# Designing a minibinder against 6-carboxy-5,6,7,8-tetrahydropterin synthase

A tryptophan on a loop marks this site on the target, 6-carboxy-5,6,7,8-tetrahydropterin synthase from Lactobacillus. The site also takes in part of a helix and a strand bearing an arginine and a tyrosine. All structures and outcomes here come from a prediction model, not from measurement, and real binding may differ.

Target sequence: MTKYHTYIFTTYLNASHAIRWIKGTGQAHPHTYEIRYSFHLNKDKLIQFNEIEEAIEKILKPFNNQFLNEVKPFDKTNPTLENLTNFLCDSFSEELEKANCSLDEISVSESPMRTYKITLN

Starting binder: QRLEDVDVDKLQELLDGEVILALVEDGEPVHVVDPDYTLSVEFKDGALIVTATKGNAEFTYTAPLSEFSSLEVEVETDEDGNTWVILDFIRIQ

Co-folded model of the target and the binder:
Amino acid sequence: MTKYHTYIFTTYLNASHAIRWIKGTGQAHPHTYEIRYSFHLNKDKLIQFNEIEEAIEKILKPFNNQFLNEVKPFDKTNPTLENLTNFLCDSFSEELEKANCSLDEISVSESPMRTYKITLN
Amino acid sequence: QRLEDVDVDKLQELLDGEVILALVEDGEPVHVVDPDYTLSVEFKDGALIVTATKGNAEFTYTAPLSEFSSLEVEVETDEDGNTWVILDFIRIQ
Repeated sequence: MTKYHTYIFTTYLNASHAIRWIKGTGQAHPHTYEIRYSFHLNKDKLIQFNEIEEAIEKILKPFNNQFLNEVKPFDKTNPTLENLTNFLCDSFSEELEKANCSLDEISVSESPMRTYKITLN
Repeated sequence: QRLEDVDVDKLQELLDGEVILALVEDGEPVHVVDPDYTLSVEFKDGALIVTATKGNAEFTYTAPLSEFSSLEVEVETDEDGNTWVILDFIRIQ
């Protein structure tokens, strides 16, 4: 019997954004984004969870308590939930690969009613 | 028009086009969905639900009948020729 091991971590990002659309730029709205991500180990090795969490926090630090519209890449890219999630998906995946882990899924919720999810193979 | 009276099949036909979808609440934009997403709309569990998918990515927006009384639908063309569908959900007063 082969066992598959998946780790599920949760972190948060406090930020505000304004949606750009056909009628201009909307009002700035604050959110506490709930970010859930799951990953697995690529090889048998001892994993240091605090090192993963510290790397993830470093990715989030430039955005935390900021107006996303003024922080790259969202100074150009519309700071929608989907674009934020895609950016975090790429960034988290890169950091996890350095730790010999692979990202399986990431979801970002801006509220209980609005979640965007990306599932990797 | 009243949210509970929305013709979901006709709304689906509108969303089947190559459109940029704006989800709006009381005139304020809350989300914009690129035209490369597949959009679906349905009534489920007392809410209008809009789902956008692209490959393995999924976004779901829920507008409960307990929170919103009406939906205003606009279709606009921007200066680059893109078609926008604007779904403006109006809160119960």

At the start, binder strand 5 pairs with the target strand around Tyr116, while strands 1, 2, 6 and 7 meet the target loop around Trp21. Every edit is made to the binder, and each variant is built on and compared with the incumbent, the best design so far.

## 1. Position 84

What does p.Trp84Leu do on strand 7?

Prediction: The modelled interface deteriorates sharply. Binder Trp84 rests against the target's Trp21 and Ile22, and its broad ring probably supports that loop better than leucine can. The variant cannot be placed reliably, so its contacts are unknown.

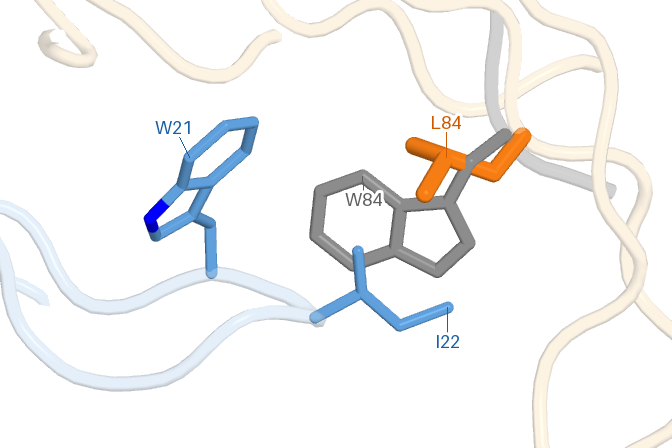
The edit p.Trp84Leu beside target Trp21 and Ile22, with the old side chain gray, the new one orange and target residues blue. These views use one predicted model apiece and draw its polar contacts as dashes; a bond that most other predictions lack is treated as absent in the text.

## 2. Positions 28 and 78

How does the binder fare with p.Glu28Thr on strand 2 and p.Asp78Tyr on strand 6?

Prediction: The modelled interface deteriorates greatly. Binder Glu28 lies against target Gly26 and Gln27, hydrogen-bonding to the latter's backbone, whereas the shorter threonine only grazes Gln27. Position 78 still meets target Ile22. Lost reach may be responsible, but neither edit is isolated.

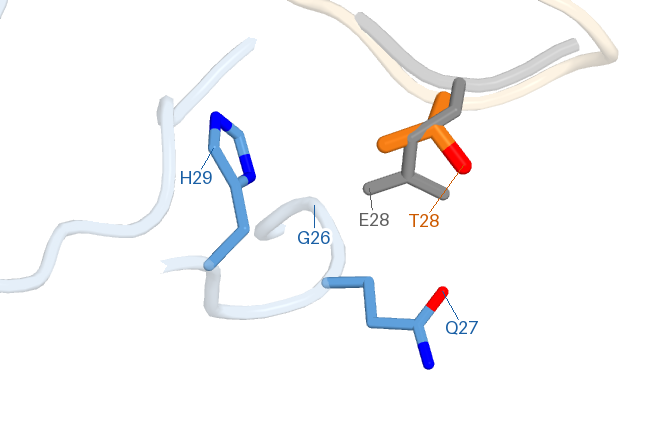
The edit p.Glu28Thr with target Gly26, Gln27 and His29.

## 3. Positions 27 and 76

What about p.Gly27Val in a loop, with p.Glu76Trp on strand 6?

Prediction: The modelled interface deteriorates. Position 27 still only brushes target Trp21. The new tryptophan leans on target Ile22 and Lys23, where glutamate hardly reached Ile22. Losing a flexible glycine, or an acid near that lysine, may outweigh the added contact.

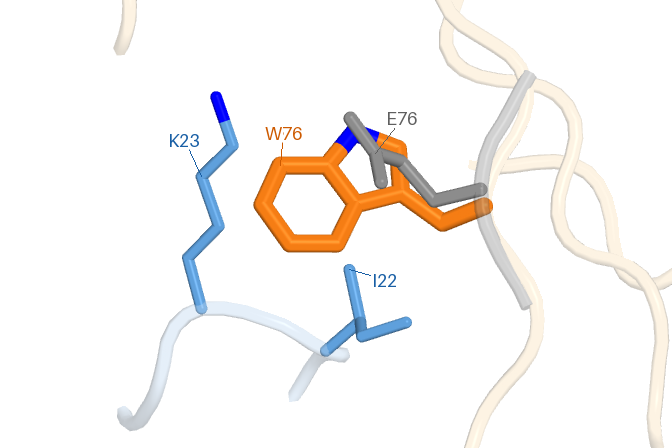
The edit p.Glu76Trp with target Ile22 and Lys23.

## 4. Positions 61 and 77

What follows from p.Tyr61Met on strand 5 and p.Thr77Glu on strand 6?

Prediction: The modelled interface improves greatly, and this variant becomes the incumbent. Methionine, like tyrosine, lies against target Arg114, and position 77 still skims target Ile22.

Binder Phe59 now reaches Arg114, Thr62 pairs its backbone with target Met113, and Tyr37 takes over from His31 in hydrogen-bonding to target Glu82. Binder Glu28 and His31 withdraw from target Gly26 and Thr80, respectively. Flexible methionine may let strand 5 settle, although the edits share the credit.

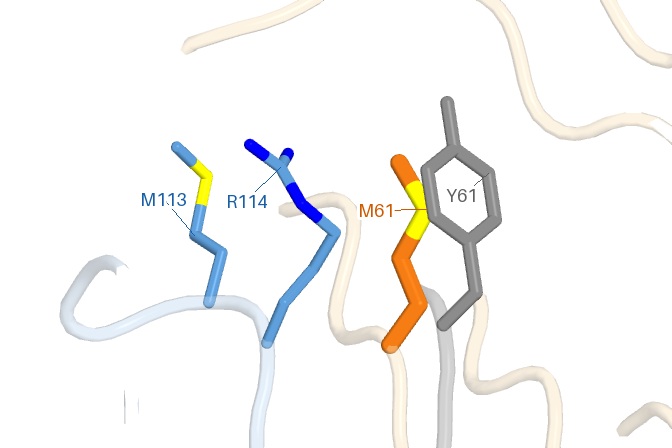
The edit p.Tyr61Met with target Met113 and Arg114.

## 5. Position 25

How does p.Glu25Val on strand 1 turn out?

Prediction: The modelled interface deteriorates severely. Glutamate forms a salt bridge with target Arg114, while valine finds no lasting partner, probably because it is too short. Renewed contact between binder Glu28 and target Gly26 does not compensate.

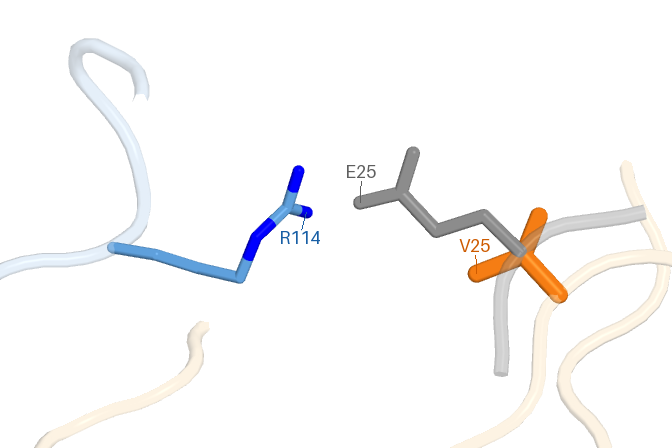
The edit p.Glu25Val with target Arg114.

## 6. Positions 49 and 60

What happens with p.Ile49Arg on strand 4 and p.Thr60Glu on strand 5?

Prediction: A large deterioration of the modelled interface follows. Position 49 has no stable target contact either way, and position 60 keeps its backbone hydrogen bond to target Thr115. Binder Glu76 loses a salt bridge to target Lys23, but the contacts explain little. Arginine in place of isoleucine might disturb the binder's fold.

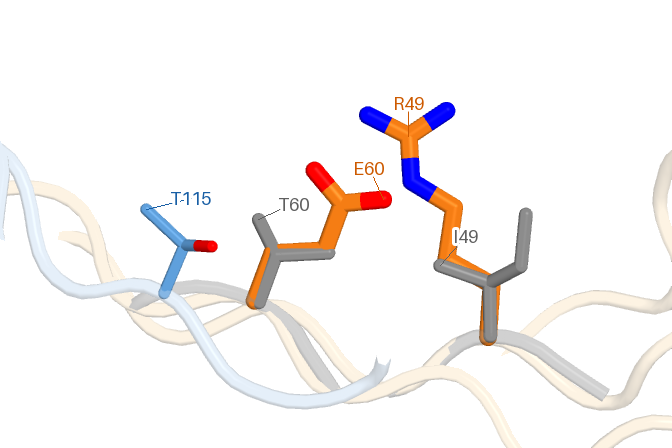
The edits p.Thr60Glu and p.Ile49Arg with target Thr115.

## 7. Position 31

What would you expect from p.His31Asp on strand 2?

Prediction: The modelled interface improves, and the edit is kept. Histidine sits against target Leu81 and Glu82, whereas aspartate hydrogen-bonds to the Leu81 backbone. Carboxylates suit the exposed amides at the start of a helix, which may offset both the nearby charge of target Glu110 and the loss of binder Glu76's bridge to target Lys23.

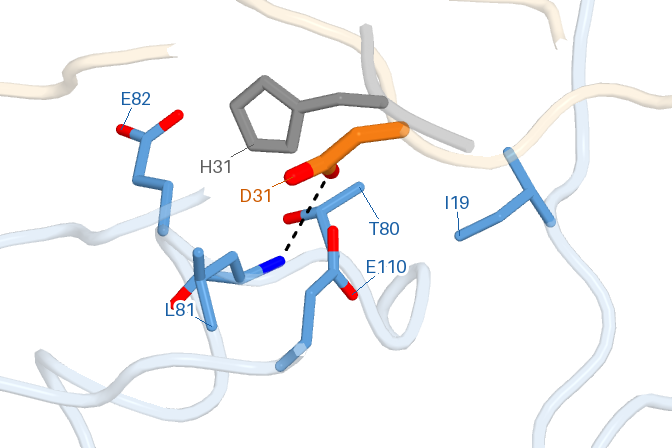
The edit p.His31Asp with target Leu81, Glu82 and Glu110.

## 8. Positions 25 and 29

Where do p.Glu25Asp on strand 1 and p.Pro29Phe on strand 2 lead?

Prediction: The modelled interface deteriorates. Aspartate preserves the bridge to target Arg114, and binder Glu76 regains its own. Phenylalanine keeps proline's contacts with target Ile19 and Trp21 but not Gly26, and binder Glu28 lets go of target Gln27. This suggests a disturbed strand 2, though either edit could contribute.

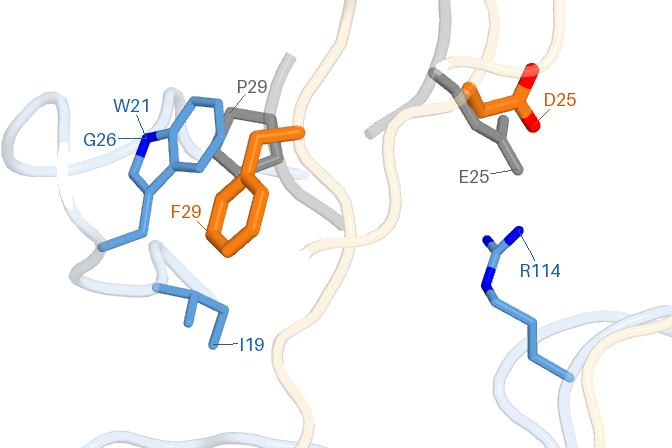
The edits p.Pro29Phe and p.Glu25Asp with target Ile19, Trp21, Gly26 and Arg114.

## 9. Positions 57 and 77

What comes of p.Ala57Ile on strand 5 with p.Glu77Leu on strand 6?

Prediction: Here the modelled interface deteriorates sharply. Isoleucine retains alanine's contact with target Tyr116 and adds Ile118, while position 77 stays at the fringe of target Ile22. These contacts do not explain the decline.

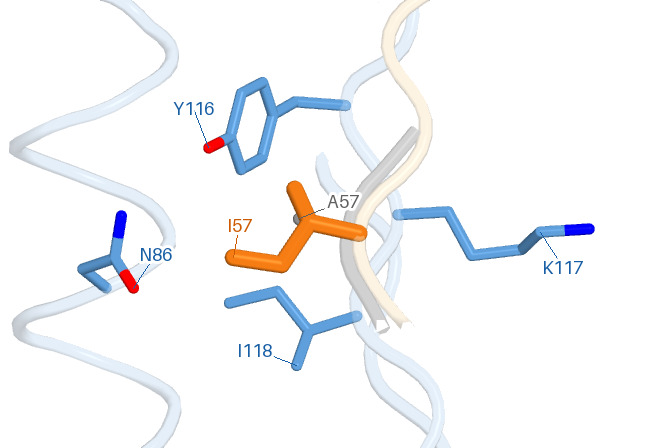
The edit p.Ala57Ile with target Tyr116 and Ile118.

## 10. Position 78

How does the design respond to p.Asp78Glu on strand 6?

Prediction: The modelled interface holds steady, so the incumbent stays. Both acids rest on target Ile22, and the extra length appears to add nothing.

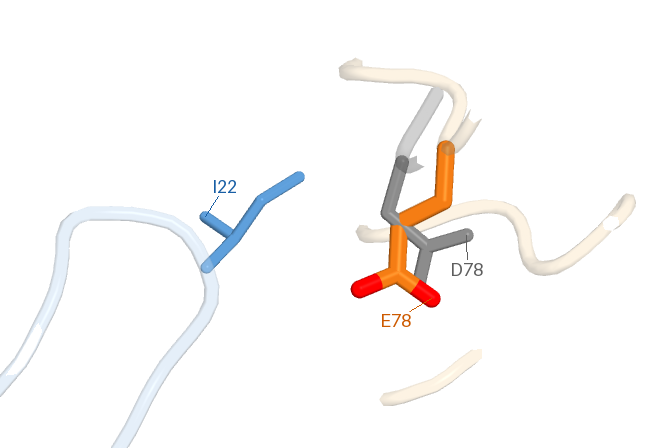
The edit p.Asp78Glu with target Ile22.

## 11. Positions 33 and 67

What about p.Val33Ile on strand 2, with p.Glu67Val in a loop?

Prediction: The modelled interface improves, and both edits carry forward. Position 33 gains a faint touch on target Glu82, position 67 leaves target Met113, and binder Val32 gains contact with target Trp21.

Binder Asp31 replaces Asp34 as the like charge near Glu82, and the hydrogen bonds from Asp31 to target Leu81 and from binder Tyr37 to Glu82 disappear. This mixed exchange offers no clear cause.

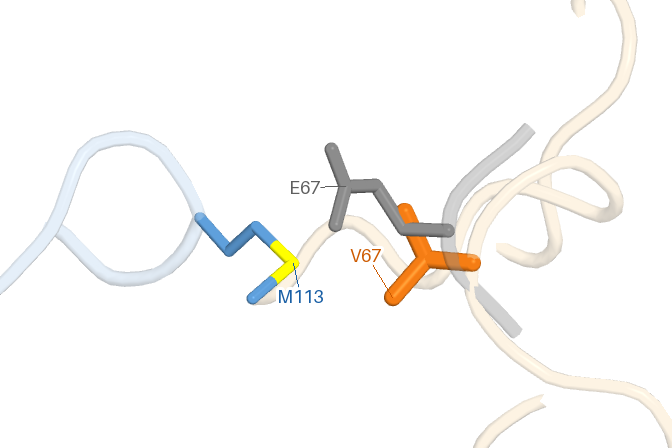
The edit p.Glu67Val with target Met113.

## 12. Positions 29 and 56

What do p.Pro29Ile on strand 2 and p.Asn56Ile in a loop bring?

Prediction: The modelled interface is about as good as before, and neither edit is kept. Binder Ile29 meets target Ile19 and Trp21 but misses Gly26, and binder Glu28 loses its bond to target Gln27. Binder Ile56 keeps backbone pairing with target Thr119, trading a side-chain hydrogen bond for contact with Ile118.

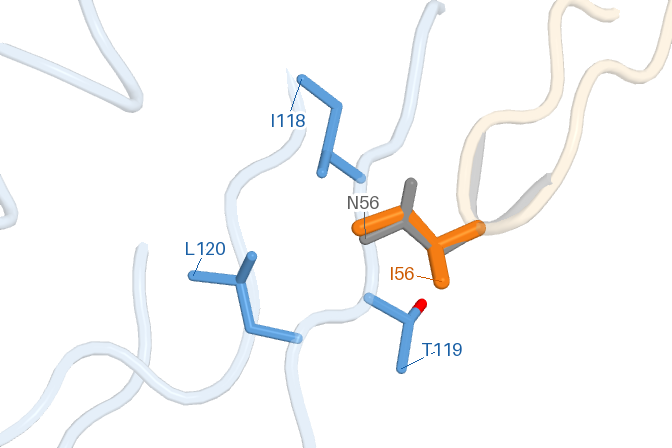
The edit p.Asn56Ile with target Ile118, Thr119 and Leu120.

## 13. Positions 22 and 59

How do p.Ala22Leu on strand 1 and p.Phe59Glu on strand 5 fare?

Prediction: With this pair, the modelled interface deteriorates. Position 22 still meets target Trp21, but binder Val24 no longer does. Glutamate keeps phenylalanine's contacts with target Leu81 and Tyr116 and loses Arg114. Although hydrogen bonds to the target helix return, a charge may suit this hydrophobic patch poorly. Crowding by leucine is also possible.

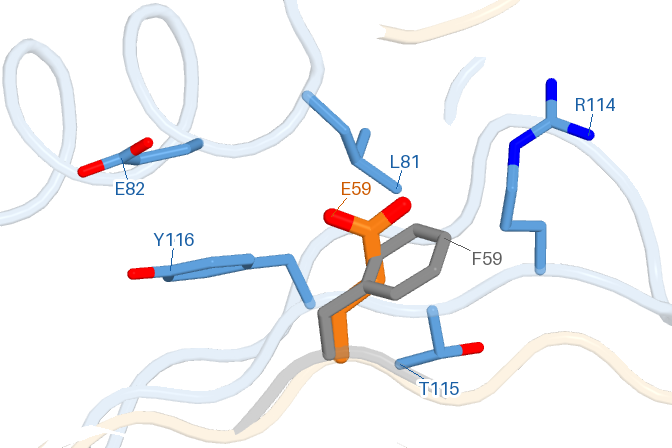
The edit p.Phe59Glu with target Leu81, Arg114 and Tyr116.

## 14. Positions 10 and 24

What follows from p.Lys10Glu on helix 1 and p.Val24Leu on strand 1?

Prediction: The modelled interface stays level, leaving the incumbent in place. Position 10 has no lasting target contact in either form. Leucine takes valine's place against target Trp21 as binder Ala22 loses touch, suggesting that these neighbours share limited room.

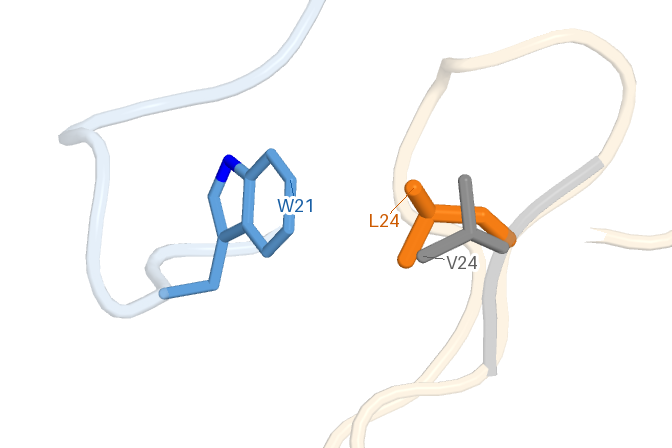
The edit p.Val24Leu with target Trp21.

## 15. Position 68

What does the loop edit p.Phe68Tyr do?

Prediction: The modelled interface neither improves nor deteriorates appreciably, and the edit is dropped. Phenylalanine sits against target Met113, whereas tyrosine only brushes it and Arg114. Binder Val67 gains contact with Met113, perhaps compensating.

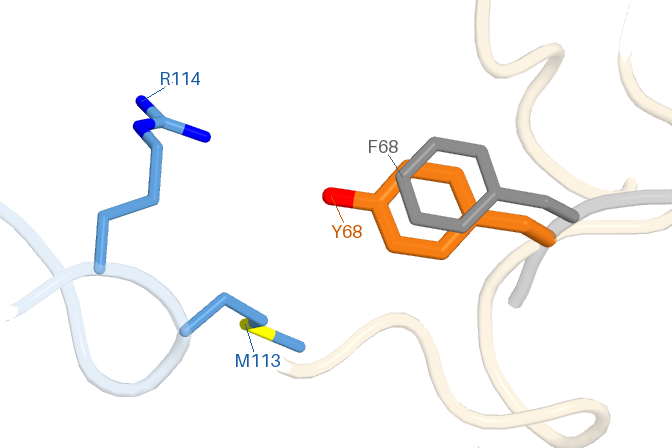
The edit p.Phe68Tyr with target Met113 and Arg114.

## 16. Position 56

How does p.Asn56Leu, in the loop before strand 5, turn out?

Prediction: Little changes in the modelled interface, and the incumbent stands. Leucine retains packing and backbone pairing with target Thr119, so asparagine's side-chain hydrogen bond seems dispensable.

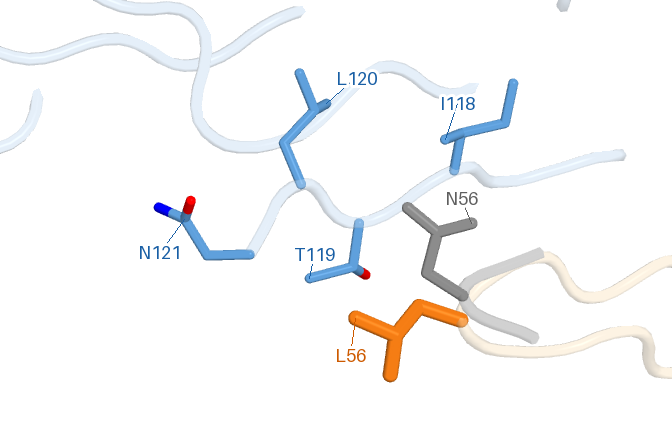
The edit p.Asn56Leu with target Ile118, Thr119 and Leu120.

## 17. Positions 57 and 62

What happens when strand 5 takes p.Ala57Asn and p.Thr62Ile?

Prediction: The modelled interface remains comparable, and neither edit carries forward. Asparagine adds a hydrogen bond to target Tyr116 and contact with Ile118, without evident benefit. Position 62 keeps its bond to target Met113, which runs through the backbone.

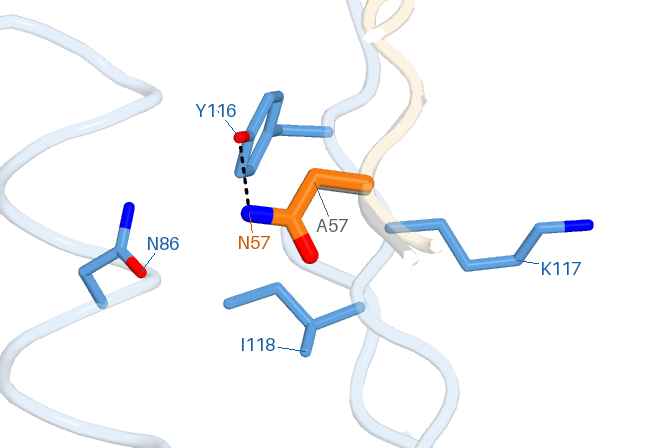
The edit p.Ala57Asn with target Tyr116 and Ile118.

## 18. Positions 60 and 61

And if the same strand takes p.Thr60Ile and p.Met61Lys?

Prediction: The modelled interface holds level, so the incumbent remains. Position 60 still pairs with the backbone of target Thr115. Lysine lies along target Arg114 despite their like charges, its long hydrocarbon stem perhaps standing in for methionine.

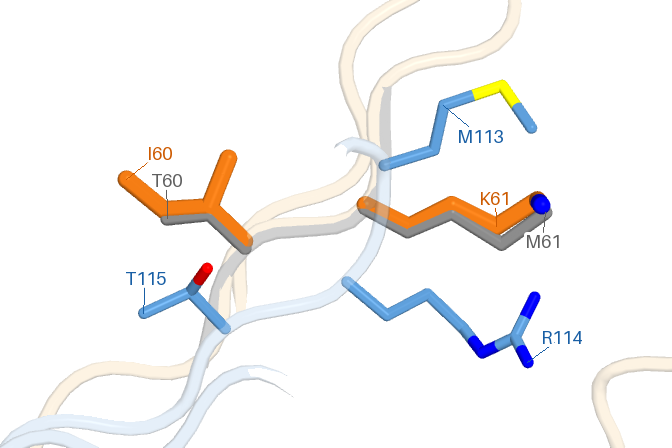
The edits p.Thr60Ile and p.Met61Lys with target Met113, Arg114 and Thr115.

## 19. Position 25

What would you expect from p.Glu25Phe on strand 1?

Prediction: The modelled interface fares much the same, and the edit is not kept. The salt bridge to target Arg114 gives way to a ring lying against that arginine. Set beside valine's result, this suggests that reaching Arg114 matters more than carrying a charge.

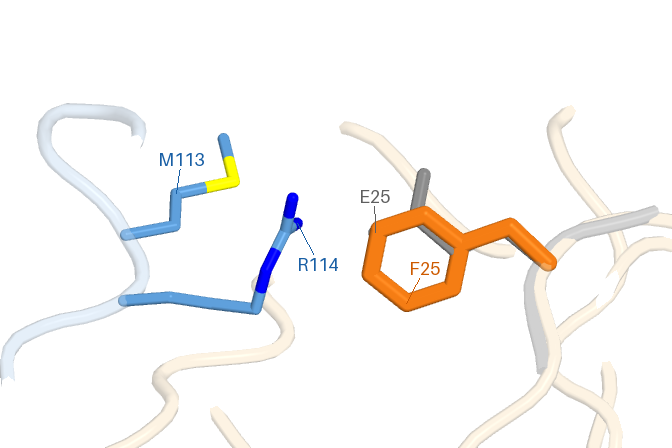
The edit p.Glu25Phe with target Met113 and Arg114.

## What the target wants

The best design carries p.His31Asp, p.Val33Ile, p.Tyr61Met, p.Glu67Val and p.Thr77Glu. Its modelled interface improves greatly on the start and is predicted with confidence.

Final binder: QRLEDVDVDKLQELLDGEVILALVEDGEPVDVIDPDYTLSVEFKDGALIVTATKGNAEFTMTAPLSVFSSLEVEVEEDEDGNTWVILDFIRIQ

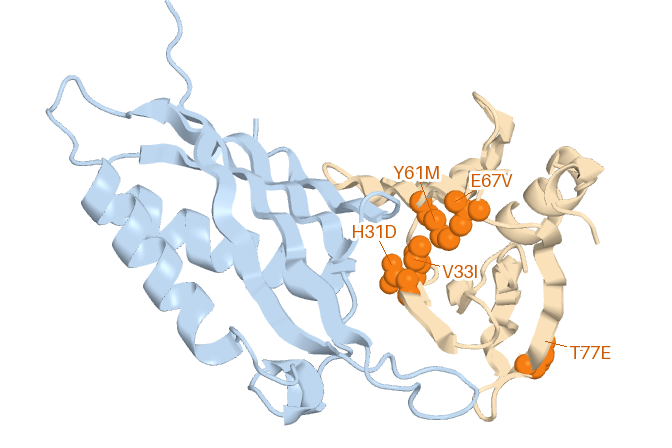
The final complex, with the target pale blue, the binder pale orange and side chains that differ from the start as orange spheres.

Around target Trp21 and Ile22, the predictions favor a broad aromatic ring at binder position 84, supported by nonpolar side chains at 22, 24, 29, 32 and 86. At target Arg114, they favor an acid or aromatic ring that reaches it from position 25, and possibly a flexible chain at 61. Near the target helix, they prefer aspartate to histidine at 31.

Binder positions 56, 58, 60 and 62 pair with the target backbone from Thr119 back to Met113, and 56, 60 and 62 tolerate hydrophobic replacements. Paired edits suggest, less firmly, keeping binder Phe59 against target Leu81 and Tyr116, and binder Glu28 within reach of target Gln27.

The predictions argue against leucine at 84 and valine at 25, and more tentatively against charges at 49 and 59. They give no support to adding bulk merely to touch more of the target.